The target is a bacterial metalloregulator ArsR/SmtB family transcription factor.

Target sequence: MTPDIFKLHASFCGIFSSDIRLHIMWLLAEEEKTVTELANALNITVANVSQHLSIMRSLGAVSSRREGRVIYYHIANQKFYQGAQLIREGLLEEMEKRLNAVHLEQKITEDETEVEHEQKEILAD

Starting antibody Fv, numbered sequentially along each chain: VH: QVQLQESGPGLVKPSQTLSLTCTVSGGSTSSRGYYWSWIRQPPGKGLEWIGVIYNGDNTNYSPSLKSRVSISWDTSKNQFSLKLSSVTPADTAVYYCARGGRISPRDYDYYWGQGTMVTVSS VL: QSALTQPPSVSGTPGQSVTISCAGANNDGVNWDRISWYQQLPGTAPKLMIYKVNIRPSGIPDRFSGSKSGNTASLTISGLQAEDEADYYCASLLPLYEWVFGTGTKLTVL

Structure prediction before any mutation:
């Protein structure tokens, strides 16, 4: 039985539907971290972080290691972070294009208004 | 006490591949949670990060060097290695290996080798 | 090109305090919560003195302290001693364990 890669991929991308899980991914890209460190960085409860980590672990996005009594989480594959970065870069580029288009529209409108005002002044003379 | 020692040729001709090995003693390259780096320092100049290997075969390289560099394990000899291809005199530097990582939430373990001088010259 | 700029040199006299700055530009990718400081004595490998802005590893004297403000981190050495004469580098840890090193500062103890 061969898994449907589109269904598998879509299920995994459910990780990205949460701002908290995206933030966890960025924090873990910095360095492996404990649940307490993640909770402090996100200003949310340990229980809440643990729930998100459980989801991410079940989908294979994060792994952990034990060092004595401490558990450190890390991104299971750096490509998960790198892919999320590319998505963010594309999002920001599209937002910038929209801002530039709005600024150009405003500038054209201002220039047209200024020309009309100057022409009315000339004709009034 | 963990110690790191760089080894390899001190002189390399232009266009050849620079190959260095970092031997770890007093600890293990199979220890999890550590990241293992190569850094270099041209004579009289500052430190330059080359790249890292961590958590199995994950690697990350300096953007300026990534087309010429590879870092790999030799777990059987408790070593990790640097290969830098197509060298020029600009690659002349002291090369350091290093291990970074956490001992506890508060404490970091960061050991550097002594460094080995590599000269690229005809 | 380093995103972290340090003064090329600073000097002080024994017993006084000196401060070494590490400055970056806006939006240059530097994580100002992950600034480290390294001491490099002549002819030796760098030694970690401070990490995460202001935390000293075990064995580092408390006369070494770190701080940050805006896009600038600082290393302060109080009670300056002759053995503190060295090169000092700030560094930032970027995602996927990339390190960016500052331009370096030579500290001279007069």
């Amino acid at each position: 039985m061969t898994p449907d890669i589109f269904k598998l991929h879509a299920s995994f991308c459910g990780i990205f539907s949460s701002d908290i899980r995206l933030h966890i991914m960025w924090l873990l890209a910095e360095e492996e971290k404990t649940v307490t460190e993640l909770a402090n960085a996100l200003n949310i409860t340990v229980a809440n972080v643990s729930q998100h980590l459980s989801i991410m672990r079940s989908l294979g996005a994060v792994s952990s290691r034990r060092e004595g009594r401490v558990i450190y989480y890390h991104i299971a594959n750096q490509k998960f972070y790198q892919g999320a970065q590319l998505i963010r870069e594309g999002l920001l580029e599209e937002m910038e294009k929209r801002l530039n288009a709005v600024h150009l529209e405003q500038k054209i409108t201002e220039d047209e208004t200024e020309v009309e005002h100057e022409q009315k002044e000339i004709l009034a003379d | 006490q963990v110690q790191l020692q760089e080894s390899g040729p001190g002189l390399v001709k232009p266009s050849q591949t620079l190959s260095l090995t970092c031997t770890v003693s007093g600890g293990s390259t199979s220890s999890r949670g550590y990241y293992w780096s190569w850094i270099r320092q041209p004579p009289g100049k500052g430190l330059e990060w080359i790249g890292v290997i961590y958590n199995g075969d994950n690697t990350n390289y300096s953007p300026s060097l990534k087309s010429r560099v590879s870092i790999s394990w030799d777990t059987s000899k408790n070593q990790f290695s640097l290969k830098l291809s197509s060298v020029t005199p600009a690659d002349t530097a002291v090369y350091y290996c290093a291990r970074g990582g956490r001992i506890s939430p508060r404490d970091y373990d960061y050991y550097w080798g002594q460094g080995t001088m590599v000269t690229v010259s005809s | 090109q380093s995103a972290l700029t340090q003064p090329p040199s600073v000097s002080g006299t024994p017993g006084q305090s000196v401060t070494i700055s590490c400055a970056g530009a806006n939006n240059d990718g530097v994580n100002w919560d992950r600034i480290s400081w390294y001491q490099q004595l002549p002819g030796t490998a760098p030694k970690l003195m401070i990490y995460k802005v202001n935390i000293r590893p075990s064995g580092i004297p408390d006369r070494f302290s770190g701080s940050k403000s805006g896009n600038t981190a600082s290393l302060t050495i109080s009670g300056l001693q002759a053995e503190d004469e060295a090169d000092y580098y700030c560094a930032s840890l970027l995602p996927l364990y990339e390190w960016v090193f500052g331009t370096g500062t030579k500290l001279t103890v007069l």

All structures here are predicted, and every binding outcome is computed from them rather than measured.

The first trial changes G to L at position 33, R to S at 102 and Y to A at 108 in VH, along with L to M at VL position 96. For these substitutions, predicted binding is far lower, and the starting design remains the current lead. The variant has no reliable placement on the target. Originally, VH R102 forms a salt bridge with target E37, VH Y108 hydrogen bonds to target E31, and VL L96 rests against target Q78, Y81 and Q82. Disturbing any of these could explain the loss.

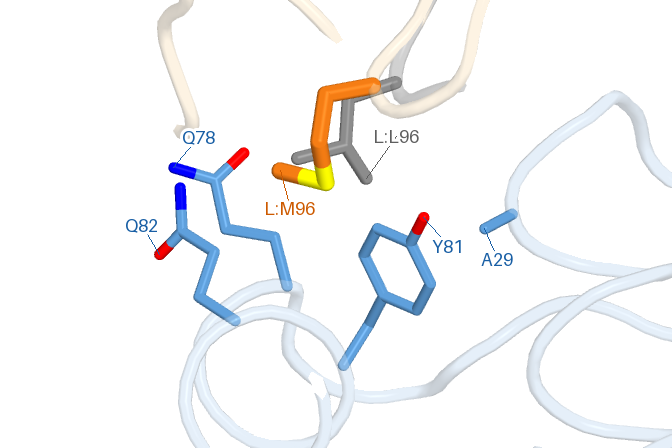
L to M at VL position 96, overlaid on the earlier pose, with the old side chain gray, the new one orange and target A29, Q78, Y81 and Q82 blue. Each close-up shows one of several predicted models, with close polar atoms joined by dashes; a bond that most other predictions lack is treated as absent in the text.

Trial 2 makes N to S at VH position 58, with P to A at 57 and E to R at 98 in VL. Versus the current lead, this variant is predicted to bind better, and it takes over. The smaller serine only grazes target Q78, where asparagine packed, while VH N60 gains a hydrogen bond to Q78 and VL L96 settles against target A29. Neither VL substitution makes steady contact, though replacing an acid with a base may suit the acidic target patch. Their separate contributions are unknown.

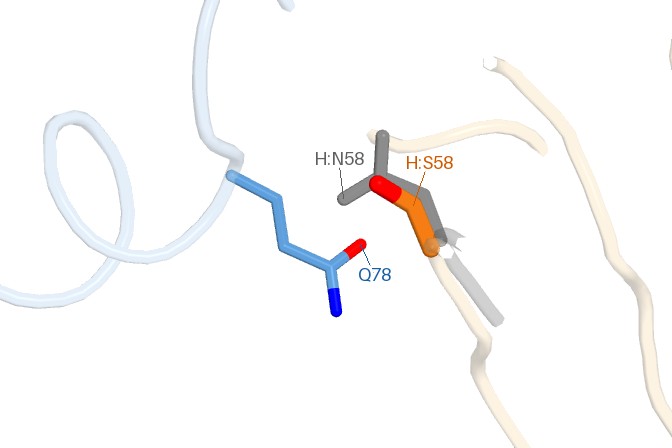
N to S at VH position 58, beside target Q78.

Trial 3 changes R to G at position 32, I to T at 103 and D to G at 107 in VH, plus W to L at VL position 32. Per the model, the set probably boosts affinity, and it is carried forward. VH position 32 skims target R65 before and after, and the other sites have no lasting contact. Elsewhere, VH S104 gains a backbone hydrogen bond to target Y72, and VL R34 packs against target E31 as VH Y108 loses its hold there. The gain may therefore come indirectly, from loops settling differently.

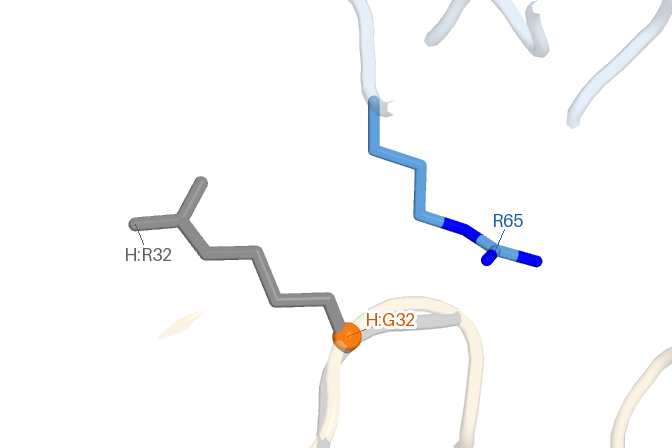
R to G at VH position 32, near target R65.

Trial 4 brings G to D at position 32 and R to K at 102 in VH, with P to D at VL position 95. Where these substitutions are made, predicted affinity falls sharply, and no dependable complex emerges. Lysine keeps the charge of VH R102 but lacks its broad guanidinium group, which may help it span target E31, E32, E37 and Y72. Alternatively, aspartate may be unwelcome where VL P95 lay against target A29 and Y81.

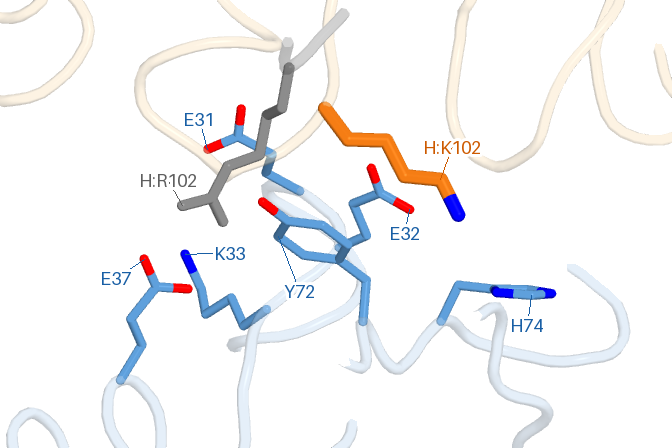
R to K at VH position 102, overlaid on the earlier pose among target E31, E32, E37 and Y72.

Trial 5 makes G to W at position 33, N to G at 60 and R to S at 102 in VH, and L to W at VL position 96. Given these substitutions, modelled binding drops steeply. The new contacts cannot be assigned, but the side chains that bonded to target Q78 (VH N60) and E37 (VH R102) are gone. Tryptophan may also be too bulky for the space VL L96 fills.

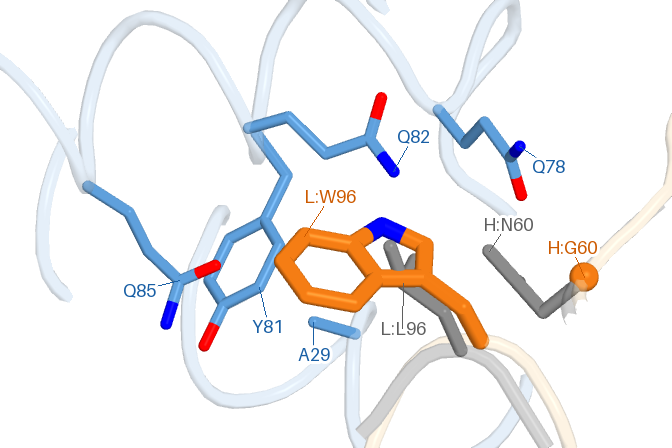
L to W at VL position 96 and N to G at VH position 60, overlaid on the earlier pose by target A29, Q78, Y81 and Q82.

Trial 6 pairs N to R at VH position 60 with R to G at VH position 102. With this variant, binding is expected to decrease greatly relative to the current lead. Its docking is uncertain. An arginine at VH position 60 apparently cannot make up for the one removed from beside the target's glutamates, and it may itself disrupt the hydrogen bond to target Q78.

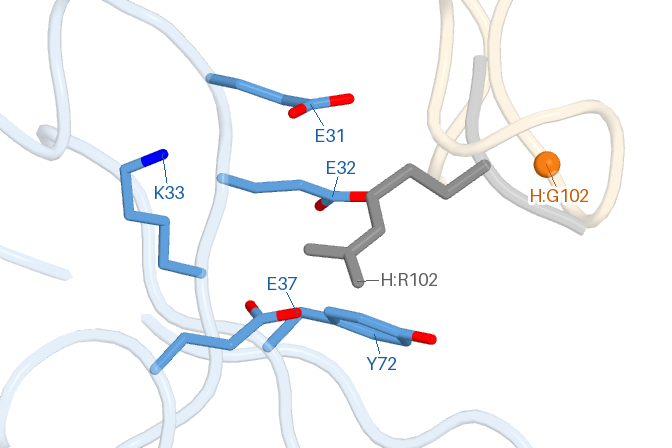
R to G at VH position 102, overlaid on the earlier pose with target E31, E32, E37 and Y72.

Trial 7 reverts G to R at position 32 and S to N at 58 in VH, and changes L to I at VL position 96. For this combination, predicted binding is much lower. VL I96 keeps the backbone hydrogen bond with target A29 but no longer packs against Q82. VH R32 now leans on target R65, yet VH N58 has no steady contact, VH N60 loses its bond to target Q78, and VL Y97 loses its bond to the target E32 backbone. Isoleucine branches closer to the backbone than leucine, so shape may matter here, although the reversions could share the blame.

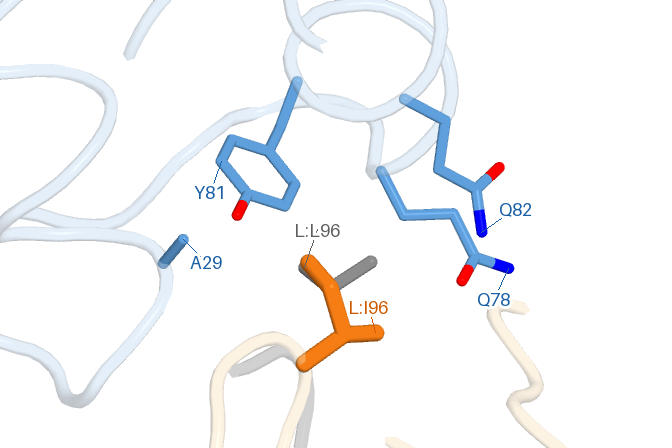
L to I at VL position 96, with target A29, Q78, Y81 and Q82.

Trial 8 changes Y to W at position 54 and Y to R at 108, both in VH. Versus the current lead, the pair is predicted to bind worse. Tryptophan lacks tyrosine's hydroxyl and lies against target Q78 without the former hydrogen bond. VH R108 finds no stable partner, although the tyrosine it replaces brushed target E31, so positive charge alone seems insufficient. Also lost are the contacts of VH S104 with target Y72, VH P105 with target V70 and VL K52 with target E31.

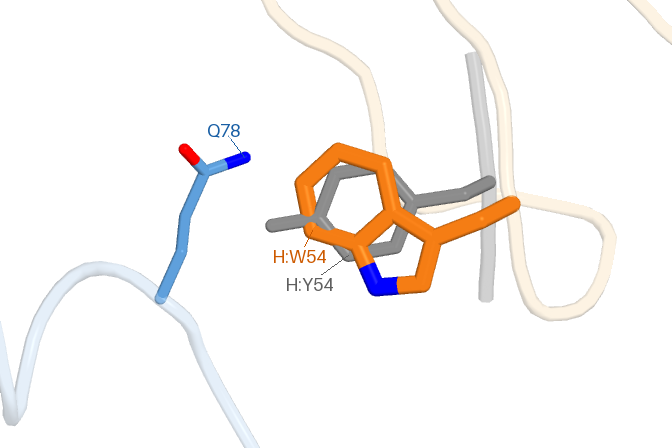
Y to W at VH position 54, beside target Q78.

Trial 9 makes G to A at VH position 33, with L to H at 96 and Y to G at 97 in VL. Per the model, these probably lower affinity a great deal, and the binding geometry is unresolved. Histidine puts a polar ring where leucine packed against the target's helices, and glycine removes the tyrosine that covered target E31 and bonded to the E32 backbone. Either could loosen this VL loop's grip.

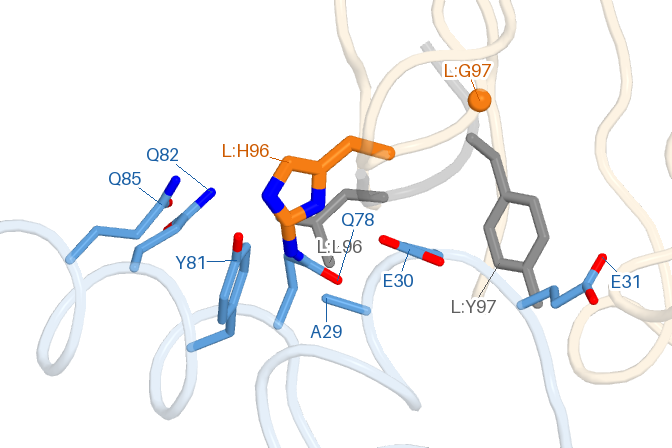
L to H at VL position 96 and Y to G at 97, with target A29, E31, Q78, Y81 and Q82.

Trial 10 changes Y to R at position 54 and R to E at 102 in VH, plus R to Y at 34 and L to D at 96 in VL. Where these are made, computed affinity plunges, leaving no trustworthy placement. The arginines that formed salt bridges with target E37 and E31 are removed and acids are added, so repulsion is plausible. Aspartate is also a poor stand-in for a packed leucine.

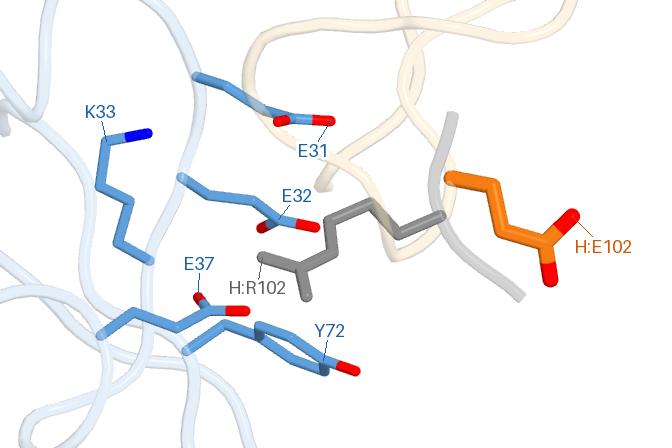
R to E at VH position 102, overlaid on the earlier pose near target E31, E32, E37 and Y72.

Trial 11 combines Y to L at VH position 54 with Y to N at VL position 97. Given this pair, predicted binding drops heavily. No clear arrangement is found, but leucine cannot reproduce the side-chain hydrogen bond to target Q78, and asparagine offers target E31 much less surface. At least one of these tyrosines appears important.

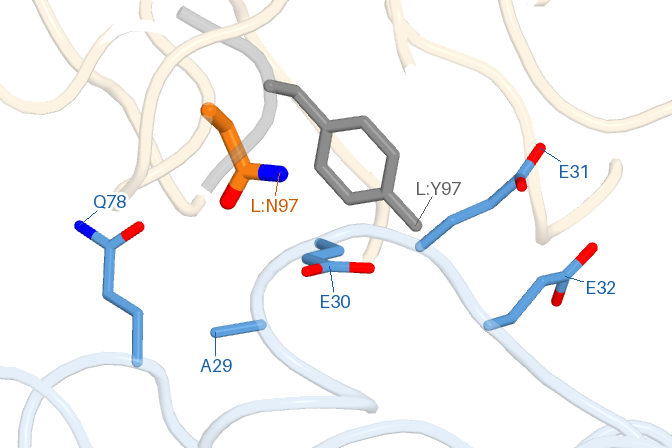
Y to N at VL position 97, overlaid on the earlier pose by target A29, E30, E31, E32 and Q78.

Trial 12 combines G to P at VH position 101 with L to K at VL position 93. With this variant, binding is expected to increase, and it becomes the current lead. The leucine only brushed target E30, whereas lysine forms a salt bridge with E31. VH P101 makes no steady contact, but its neighbour R102 leaves target E31 and E37 to concentrate on E32, through packing, a salt bridge and a bond between backbones. Proline may stiffen the loop while lysine complements the target's charge, but neither is tested alone.

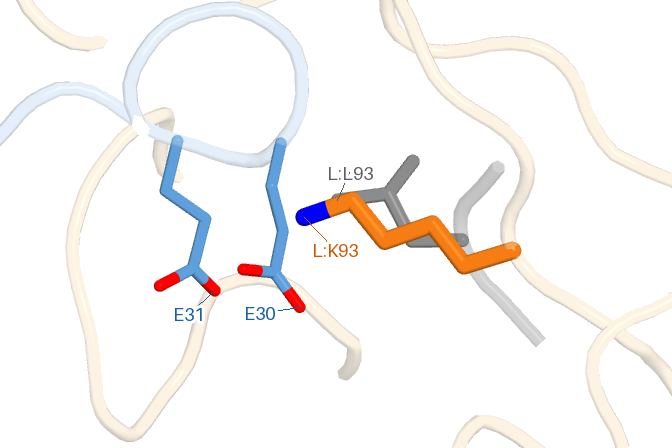
L to K at VL position 93, with target E30 and E31.

Trial 13 makes R to H at VH position 102 and Y to R at VL position 97. For these substitutions, modelled binding is far lower, with no convincing complex. Histidine is shorter than arginine and mostly neutral, so it probably cannot keep the salt bridge with target E32. The new arginine, despite its charge, may not replace the ring lying against target E31.

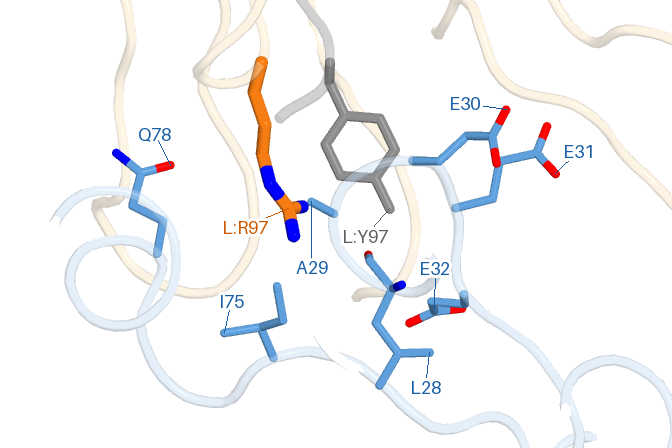
Y to R at VL position 97, overlaid on the earlier pose near target A29, E31, E32 and Q78.

Trial 14 changes G to W at positions 32 and 33 and T to S at 59 in VH, with R to N at VL position 34. Versus the current lead, the variant is predicted to bind far worse, and its position is indeterminate. The tryptophans may crowd the area near target R65 that the glycines only skimmed. Asparagine cannot keep the salt bridge VL R34 now makes with target E30, while serine could in principle retain the backbone bond of VH T59 to target Q78.

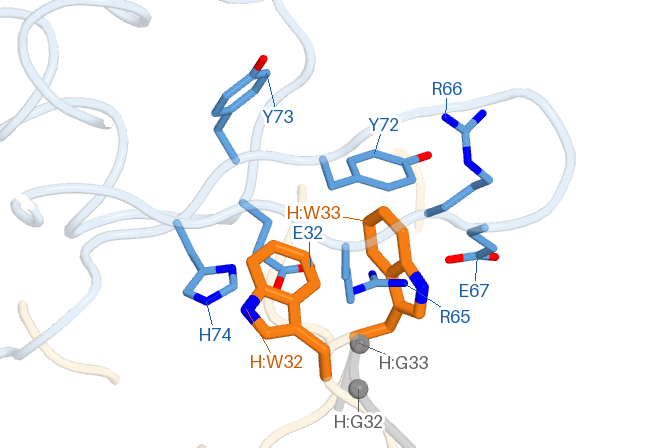
G to W at VH positions 32 and 33, overlaid on the earlier pose by target E32, R65 and Y72.

Trial 15 makes Y to R at VH position 108, with L to V at 96 and Y to R at 97 in VL. Per the model, these probably reduce affinity severely, and the new contacts cannot be read. VH Y108 hardly met the target, so the likelier cause is lost packing by VL L96 against target A29, Q78, Y81 and Q82, or by VL Y97 against target E31.

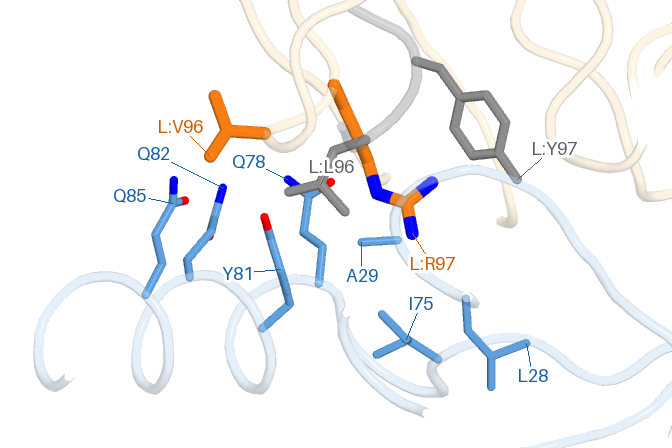
Y to R at VL position 97 and L to V at 96, overlaid on the earlier pose with target A29, Q78, Y81 and Q82.

The best design overall carries the substitutions of trials 2, 3 and 12, and is predicted to bind far better than the start, with a confidently modelled interface.

Final sequence: VH: QVQLQESGPGLVKPSQTLSLTCTVSGGSTSSGGYYWSWIRQPPGKGLEWIGVIYNGDSTNYSPSLKSRVSISWDTSKNQFSLKLSSVTPADTAVYYCARGPRTSPRGYDYYWGQGTMVTVSS VL: QSALTQPPSVSGTPGQSVTISCAGANNDGVNLDRISWYQQLPGTAPKLMIYKVNIRASGIPDRFSGSKSGNTASLTISGLQAEDEADYYCASKLPLYRWVFGTGTKLTVL

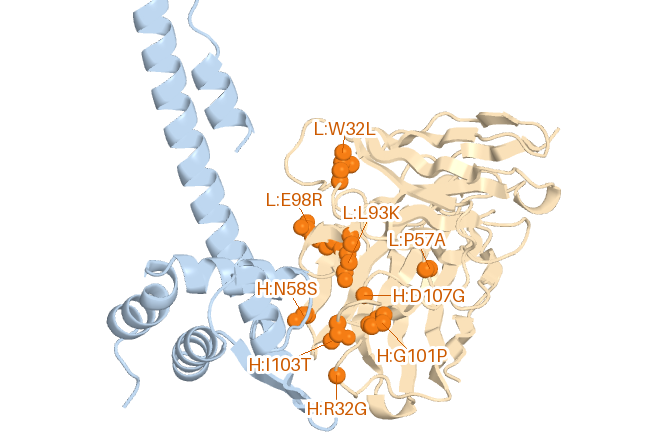
The whole final complex, with the target pale blue, the binder pale orange and side chains that differ from the start as orange spheres.

The predictions favor well-placed positive charges facing the target's run of glutamates: VL R34 at E30, VL K93 at E31 and VH R102 at E32. Around these, VL Y97 supplies aromatic packing and VH S104 hydrogen bonding to target E31, while VH T103 rests on target Y72. Against the target's helices, they favor compact nonpolar side chains, with VL P95 and L96 on target A29 and Y81 and the leucine also reaching Q78 and Q82. Target Q78 is best served by hydrogen bonds from VH Y54, N60 and the backbone of T59.

The predictions disfavor replacing VH R102 or Y54, or VL R34, P95, L96 or Y97, and enlarging VH G33. Every variant that does so fares worse, even with a similar side chain, although each carries other substitutions too. Acids facing the glutamates are likewise best avoided. Predicted gains come from keeping this core and adjusting the positions around it, most of which begin with little or no target contact.